The target is the retrovirus-related Pol polyprotein from transposon TNT 1-94 of Triticinae, possibly a single domain of it.

Target sequence: MALRSKLDDIKKLDSSAITYFNKIKVLADTLTSIGRPLSDEEFASYVIKGLDAEYDNLAEAVHNAKPPLPPHELFSRLLFTEQRIEA

Starting binder sequence: MSIEELFEKVRKKLERLIKELEKYLDDKELLEIYQQLKVYQKALKDLEKKSKNEGNEEEIESILKFIFELLEKIEKEAKEKIKKYKKKKK

In silico complex, binder last:
Amino acid sequence: MALRSKLDDIKKLDSSAITYFNKIKVLADTLTSIGRPLSDEEFASYVIKGLDAEYDNLAEAVHNAKPPLPPHELFSRLLFTEQRIEA
Amino acid sequence: MSIEELFEKVRKKLERLIKELEKYLDDKELLEIYQQLKVYQKALKDLEKKSKNEGNEEEIESILKFIFELLEKIEKEAKEKIKKYKKKKK
């Protein structure tokens, strides 16, 4: 319960994608350790929820992915998108 | 292991993988892995710069361990794809 509330509150804002992703991953790993693992779809939803409008194309791609993107692929895409925005 | 040693460990593994993959960029899958690793390399460099100013050591350690685990998985997948590539080129 409290862990999912924490997940809802995490926003990337001006932090790096790598730091942001890790904050969510740590909470997701904690959920797994107590027997309540997130599905890939749920994990991706938390990652996308904390992103601003510059990531809308990524969010759309994640929403349409079949099957849902696993965390490592989402990580790569998030980093790639951040670096394109910064360019 | 210190934060600095972890950075060096992750950096060296990234550099080795990138250098190895430079030989196989005509294969689509290996090119994609190469591009992933270049993205990780830039992110790691940026993380290191920020950590010098101020950073939560526990958070940075967590990130570095996660990246290293991903690189081990990527290395295994890359080696399998390189082996497949070499069989096709014979």
């Amino acid at each position: 319960m409290a862990l999912r509330s924490k997940l809802d509150d995490i926003k990337k804002l001006d932090s790096s994608a790598i730091t942001y992703f890790n904050k969510i991953k740590v909470l997701a790993d904690t959920l797994t350790s107590i027997g309540r693992p997130l599905s890939d779809e749920e994990f991706a939803s938390y990652v996308i929820k904390g992103l601003d409008a510059e990531y809308d194309n990524l969010a759309e791609a994640v929403h349409n992915a079949k099957p849902p993107l696993p965390p490592h692929e989402l990580f790569s895409r998030l980093l790639f998108t951040e670096q394109r925005i910064e360019a | 292991m210190s934060i600095e040693e972890l950075f060096e460990k992750v950096r060296k593994k990234l550099e080795r993988l990138i250098k190895e993959l430079e030989k196989y960029l005509d294969d689509k899958e290996l090119l994609e892995i190469y591009q992933q690793l270049k993205v990780y390399q830039k992110a790691l460099k940026d993380l290191e710069k920020k950590s010098k100013n101020e950073g939560n050591e526990e958070e940075i350690e967590s990130i570095l361990k996660f990246i290293f685990e991903l690189l081990e998985k990527i290395e295994k997948e890359a080696k399998e794809k390189i082996k497949k590539y070499k069989k096709k080129k014979k």

All structures and binding changes described here are computational predictions, not experimental observations.

## Round 1: Ile63Thr

Introduced into the binder, Ile63Thr gives a predicted affinity far below that of the starting design, which serves as the reference until bettered. Ile63, in the binder's third helix, rests against target Ile18 and Asn22, whereas threonine keeps only Ile18. The smaller, more polar side chain probably covers this patch poorly, and a new salt bridge from binder Glu59 to target Lys23 does not compensate.

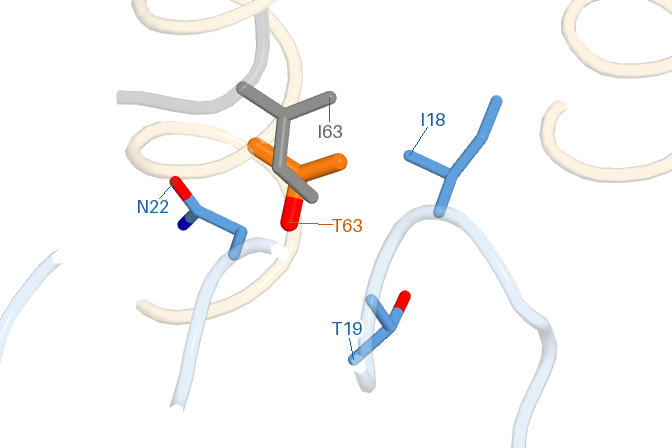
Ile63Thr beside target Ile18, Thr19 and Asn22, with the old side chain gray, the new one orange and target residues blue. Here and below, any dashes link polar atoms that lie close in one sampled model; only those that persist from model to model count as bonds in the text.

## Round 2: Tyr40Asn

Tyr40Asn on the binder sends predicted binding down relative to the reference. From the second helix, Tyr40 lies against target Phe75, Ser76 and Leu79 and hydrogen-bonds to Ser76. Asparagine only grazes Leu79, and binder Gln36 also loses its hydrogen bond to Ser76. A short amide seems unable to replace a ring that provides both nonpolar surface and a well-placed hydroxyl.

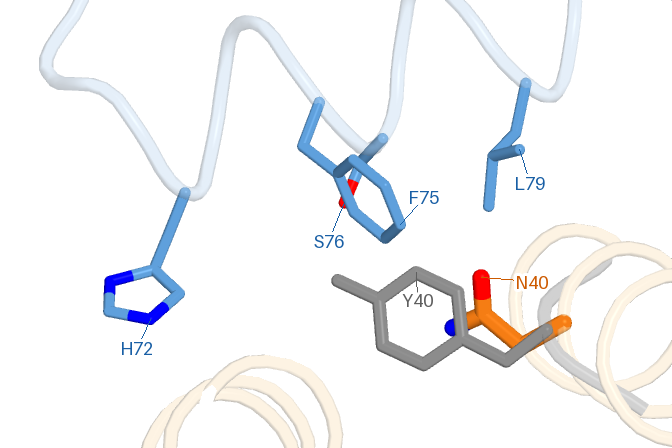
Tyr40Asn with target His72, Phe75, Ser76 and Leu79.

## Round 3: Asp46Trp + Ile63Thr

Once Asp46Trp + Ile63Thr is introduced, the design is predicted to become a much weaker binder. Asp46, in the second helix, sits near the like-charged target Glu86, so removing its charge could in principle help. However, the complex can no longer be modelled reliably. Ile63Thr is already damaging alone, leaving the effect of tryptophan unresolved.

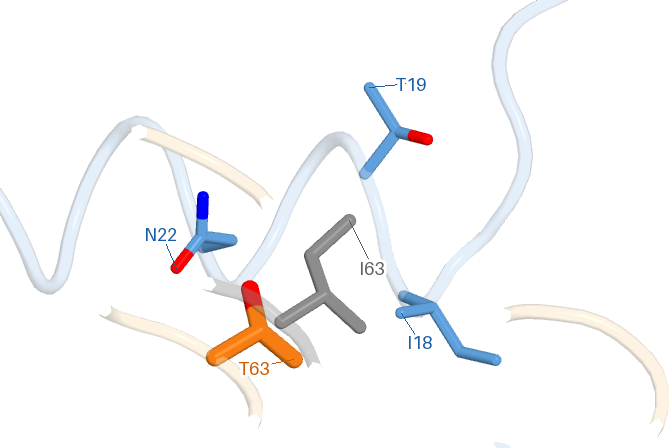
Ile63Thr, one mutation of the pair, near target Ile18, Thr19 and Asn22.

## Round 4: Lys50Arg + Glu59Lys

The binder bearing Lys50Arg + Glu59Lys falls far short of the reference in predicted binding. Both positions are peripheral: Lys50, in the second helix, brushes target Asp14 and Ser16, and Glu59, in the third, brushes Thr19, Asn22 and Lys23. Reversing the charge near target Lys23 may be repulsive, but no dependable bound arrangement emerges, and the mutations cannot be separated.

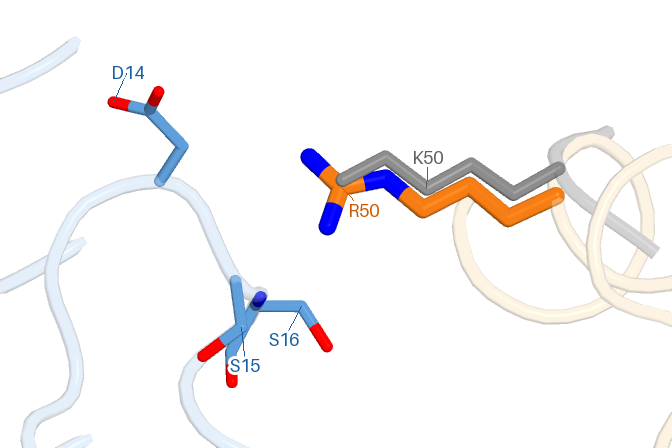
Lys50Arg beside target Asp14, Ser15 and Ser16.

## Round 5: Ile67Val

Placed in the binder, Ile67Val improves the computed affinity. Ile67, in the third helix, leans on target Ile18, while the shorter valine makes only glancing contact with Ile18 and Phe75. These contacts do not explain the gain, although a smaller hydrophobic residue might let its neighbours settle more comfortably. The Val67 design becomes the reference.

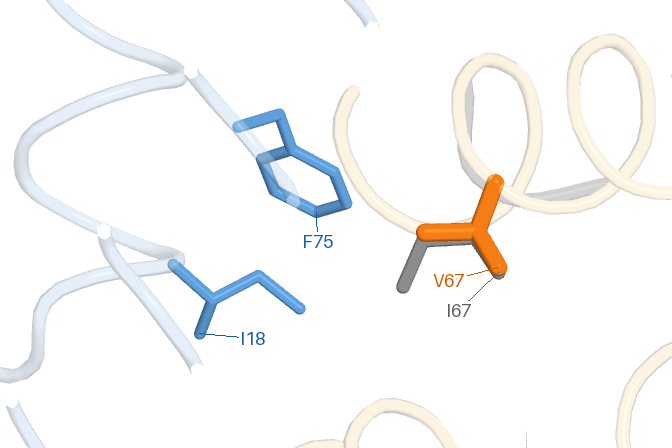
Ile67Val with target Ile18 and Phe75.

## Round 6: Ala43Thr

With Ala43Thr on the binder, predicted binding is sharply down against the reference. The methyl group of Ala43, in the second helix, meets target Leu79. Threonine leaves the binder's placement uncertain, so its contacts cannot be read. Its branched side chain may be too bulky for such a close approach, and it also favors a helix less than alanine does.

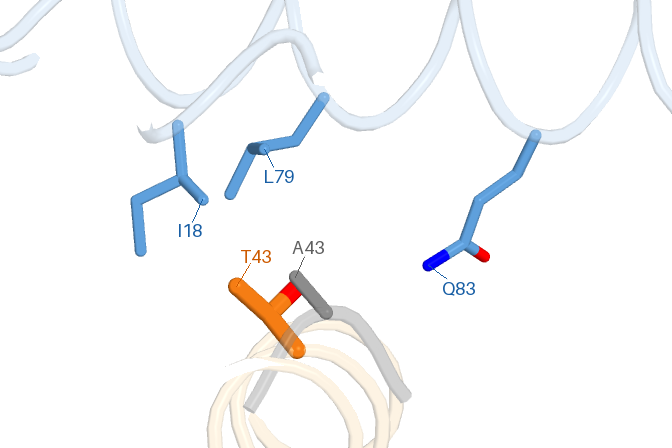
Ala43Thr among target Ile18, Leu79 and Gln83.

## Round 7: Lys42Trp

Once Lys42Trp is introduced, the binder is expected to bind far more weakly. Lys42, in the second helix, runs along target Gln83 and forms a salt bridge with Glu86. Tryptophan touches Glu82 and Gln83 but cannot pair with a charge. Binder Val39 also loses its contact and backbone hydrogen bond with Gln83, suggesting that the large ring disturbs the fit along this polar edge.

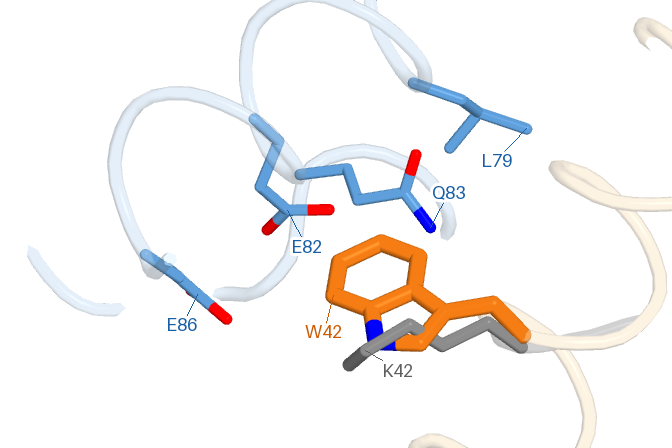
Lys42Trp with target Leu79, Glu82, Gln83 and Glu86.

## Round 8: Tyr40Phe + Phe66Gln

The binder bearing Tyr40Phe + Phe66Gln underperforms the reference by a wide predicted margin. Phe40 retains target Phe75 and Leu79, but lacks the hydroxyl that bonds to Ser76, and binder Gln36 loses its bond to that serine too. In the third helix, Gln66 gives up the contacts of Phe66 with target Phe21 and Phe75, instead hydrogen-bonding to Lys25 and Asp29. Either the missing hydroxyl or the lost hydrophobic cover could be responsible.

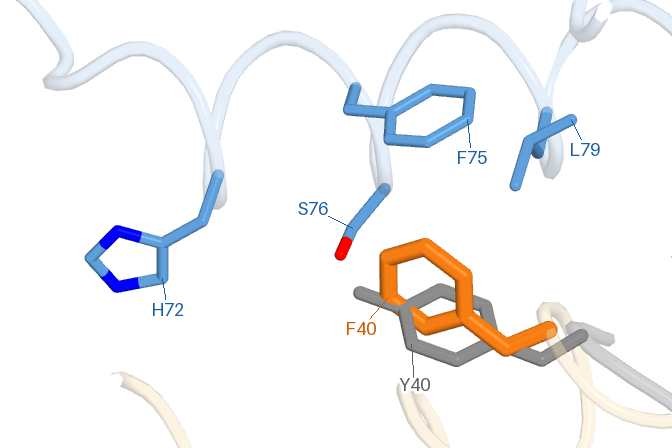
Tyr40Phe, one mutation of the pair, with target His72, Phe75, Ser76 and Leu79.

## Round 9: Lys88Arg

Introduced into the binder, Lys88Arg leaves the predicted affinity essentially conserved. Position 88 lies at the far end of the third helix, where neither side chain makes lasting contact with the target. Little change is expected from such a remote exchange of positive residues, and the reference keeps Lys88.

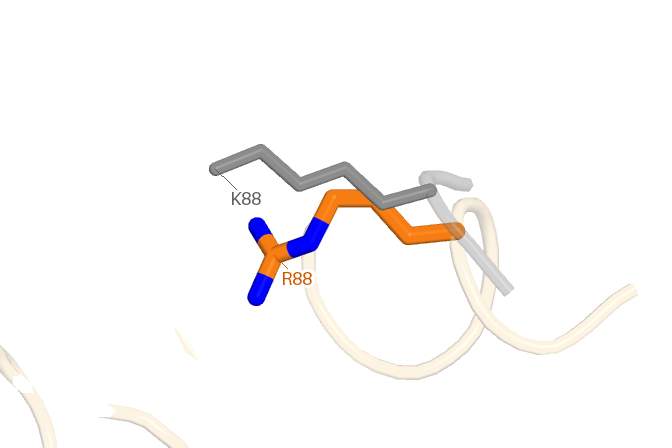
Lys88Arg, with no target residue close enough to be drawn.

## Round 10: Gln36Val

Gln36Val on the binder brings predicted binding far below the reference. Gln36, in the second helix, both touches target Ser76 and hydrogen-bonds to it. Valine preserves the touch but has no polar group to offer. The loss suggests that this serine needs a hydrogen-bonding partner and that proximity alone is insufficient.

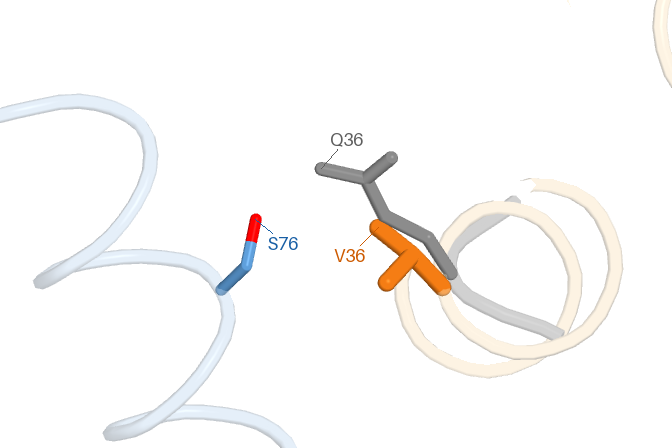
Gln36Val beside target Ser76.

## Round 11: Ile63Phe

Once Ile63Phe is introduced, the design becomes a much weaker binder in the prediction. In the reference, Ile63 fits against target Ile18, Thr19 and Asn22. Phenylalanine exchanges Thr19 for Phe75, and the binder shifts, costing its Val39 the contact with target Phe80 and the backbone hydrogen bond to Gln83. Taken with the threonine result, this points to a site that wants a hydrophobic residue of about isoleucine's size.

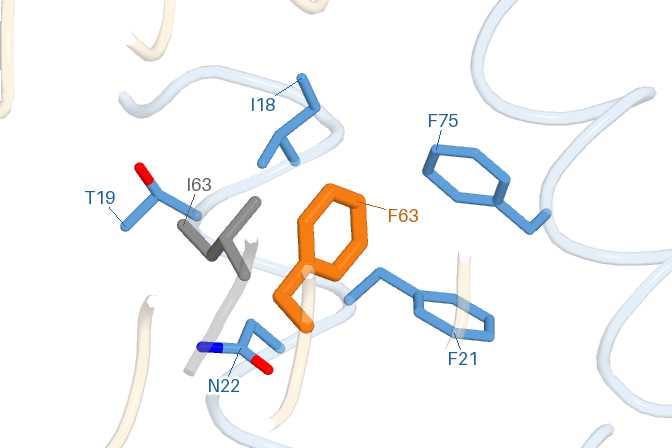
Ile63Phe with target Ile18, Thr19, Phe21, Asn22 and Phe75.

## Round 12: Leu47Tyr + Leu70Ile

The binder bearing Leu47Tyr + Leu70Ile is predicted to outperform the reference. Leu47, in the second helix, only skims target Ile18 and Thr19, whereas tyrosine settles against Ile18. In the third helix, Ile70 retains leucine's contacts with target His72 and Phe75. Nearby, binder Ile63 reaches Phe75, and binder Ser62 switches its hydrogen bond from Asn22 to Lys25. Fuller coverage of these hydrophobic residues is a plausible cause, though neither mutation can be credited alone. Both enter the reference.

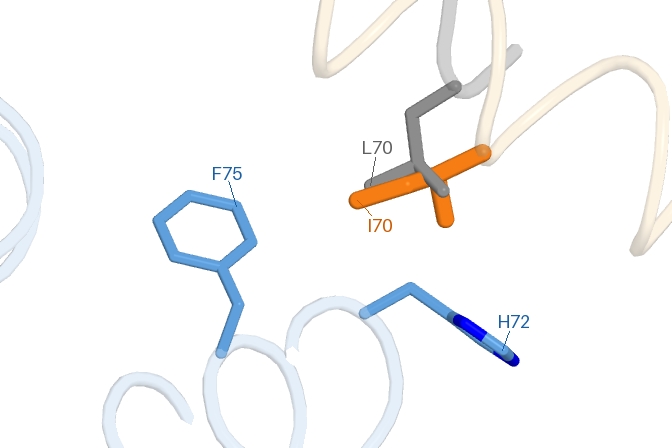
Leu70Ile, one mutation of the pair, against target His72 and Phe75.

## Round 13: Ser2Thr

Placed in the binder, Ser2Thr gives about the same computed affinity as the reference. The residue lies in a loop at the amino terminus and has no persistent target contact in either form. The added methyl group presumably has nothing to engage, and Ser2 is retained.

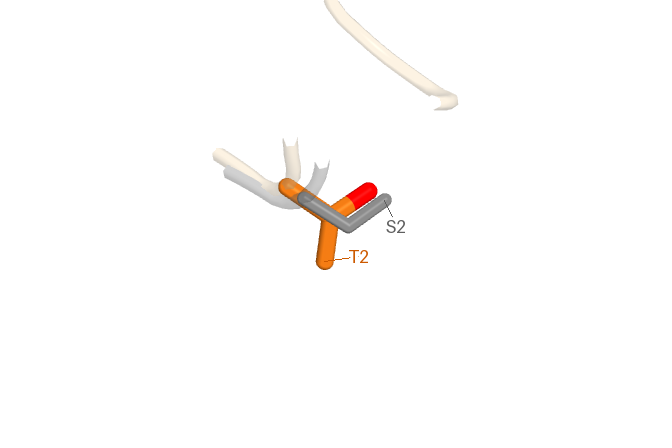
Ser2Thr, with no target residue near enough to show.

## Round 14: Val39Phe

With Val39Phe on the binder, predicted binding drops steeply from the reference. Val39, in the second helix, nestles among target Leu79, Phe80 and Gln83, with a backbone hydrogen bond to Gln83. The mutant yields no trustworthy model of the complex. A likely reading is that valine already fills the space and an aromatic ring holds the helices apart.

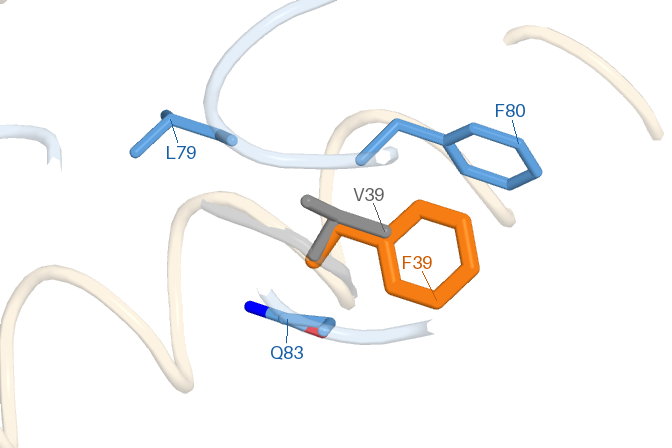
Val39Phe with target Leu79, Phe80 and Gln83.

## Round 15: Phe66Leu

Once Phe66Leu is introduced, the binder is predicted to be neither appreciably tighter nor weaker. Phe66 spans target Phe21, Lys25, Pro71, His72 and Phe75. Leucine keeps Phe21 and Lys25, releases the others and adds Asn22, to which binder Ser62 hydrogen-bonds again. Gains and losses appear to balance, implying that an aromatic ring is dispensable here. The reference is unchanged.

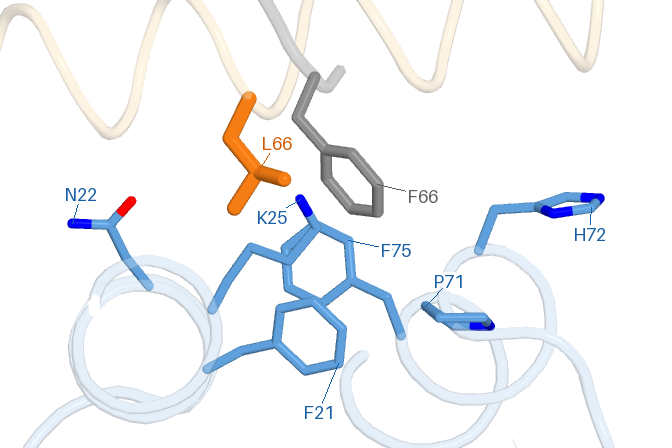
Phe66Leu among target Phe21, Asn22, Lys25, Pro71, His72 and Phe75.

## Round 16: Phe66Met

The binder bearing Phe66Met surpasses the reference in predicted binding. Like leucine, methionine lets go of target Pro71 and His72 and contacts Phe21, Asn22 and Lys25, but it also keeps Phe75. Its long, flexible, nonpolar chain may suit the span between the target's phenylalanines better than a rigid ring or a shorter branch. Binder Ser62 hydrogen-bonds to Asn22, while the salt bridge from binder Lys42 to target Glu86 disappears and so seems inessential. Met66 joins the reference.

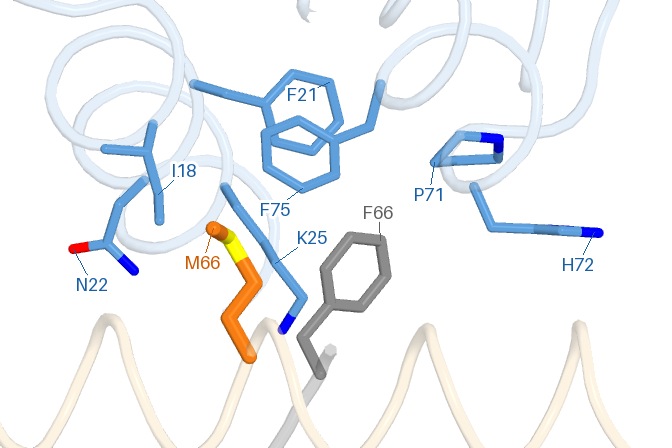
Phe66Met with target Ile18, Phe21, Asn22, Lys25, Pro71, His72 and Phe75.

## Round 17: Ala43Ser + Tyr47Arg

Introduced together into the binder, Ala43Ser + Tyr47Arg compromise the predicted affinity. Ser43 keeps target Leu79 and adds a hydrogen bond to Gln83, while Arg47 keeps Ile18 and adds one to Thr19. However, binder Gln36 loses its bond to target Ser76, and binder Lys73 leaves target His72. Polar groups beside hydrophobic residues may cost more in shed water than their new bonds repay, though each mutation's share is unknown.

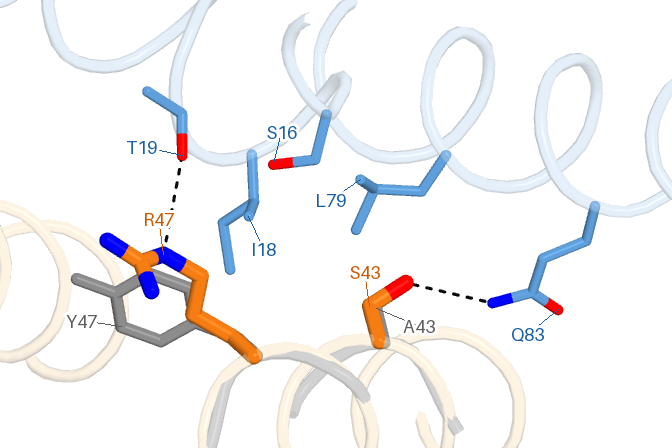
Ala43Ser and Tyr47Arg with target Ser16, Ile18, Thr19, Leu79 and Gln83.

## Round 18: Lys73Leu

Lys73Leu on the binder leaves predicted binding roughly level with the reference. Lysine and leucine alike lie against target His72 from the third helix, which suggests that this contact depends on the aliphatic chain more than on charge. The mutation is not carried forward.

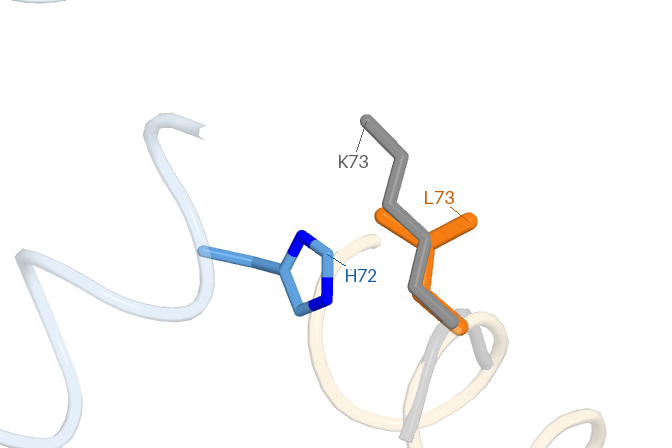
Lys73Leu beside target His72.

## What the target favors

The best design is that of round 16, combining Leu47Tyr + Phe66Met + Ile67Val + Leu70Ile. It is predicted to bind far better than the starting design, and its interface is modelled with confidence.

Final binder sequence: MSIEELFEKVRKKLERLIKELEKYLDDKELLEIYQQLKVYQKALKDYEKKSKNEGNEEEIESILKMVFEILEKIEKEAKEKIKKYKKKKK

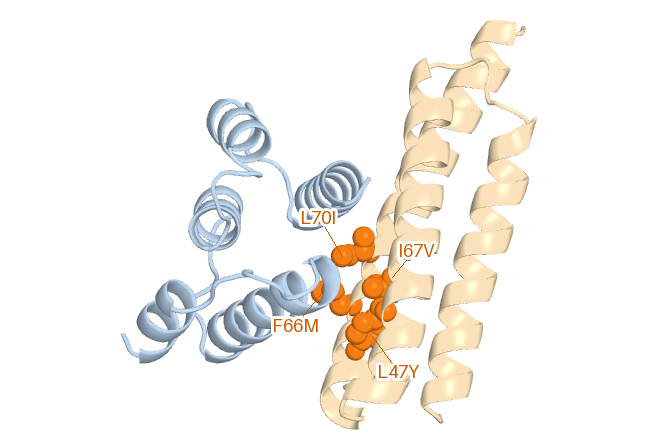
The final complex, with the target pale blue, the binder pale orange and side chains that differ from the start as orange spheres.

The predictions favor closely fitted hydrophobic side chains over target Ile18, Phe21, Phe75, Leu79 and Phe80. On the binder's second helix, this means a compact valine at 39 and alanine at 43. On the third, it means isoleucine at 63, a flexible methionine at 66 and valine at 67, with Tyr47 and Ile70 supported only as a pair. Polar partners matter at particular points: binder Gln36 and Tyr40 both hydrogen-bond to target Ser76, and designs that lose either bond through mutation fare worse. In the final model, binder Ser62, Glu69 and Glu77 also engage target Asn22, Lys25 and His72, respectively, although these positions remain untested.

The predictions argue against large aromatic residues at binder positions 39, 42 and 63, threonine at 43 or 63, and the removal of hydrogen-bonding partners from target Ser76. They also give no support to trading hydrophobic cover for extra polar bonds. The substitutions tried at binder positions 2, 73 and 88 make little predicted difference.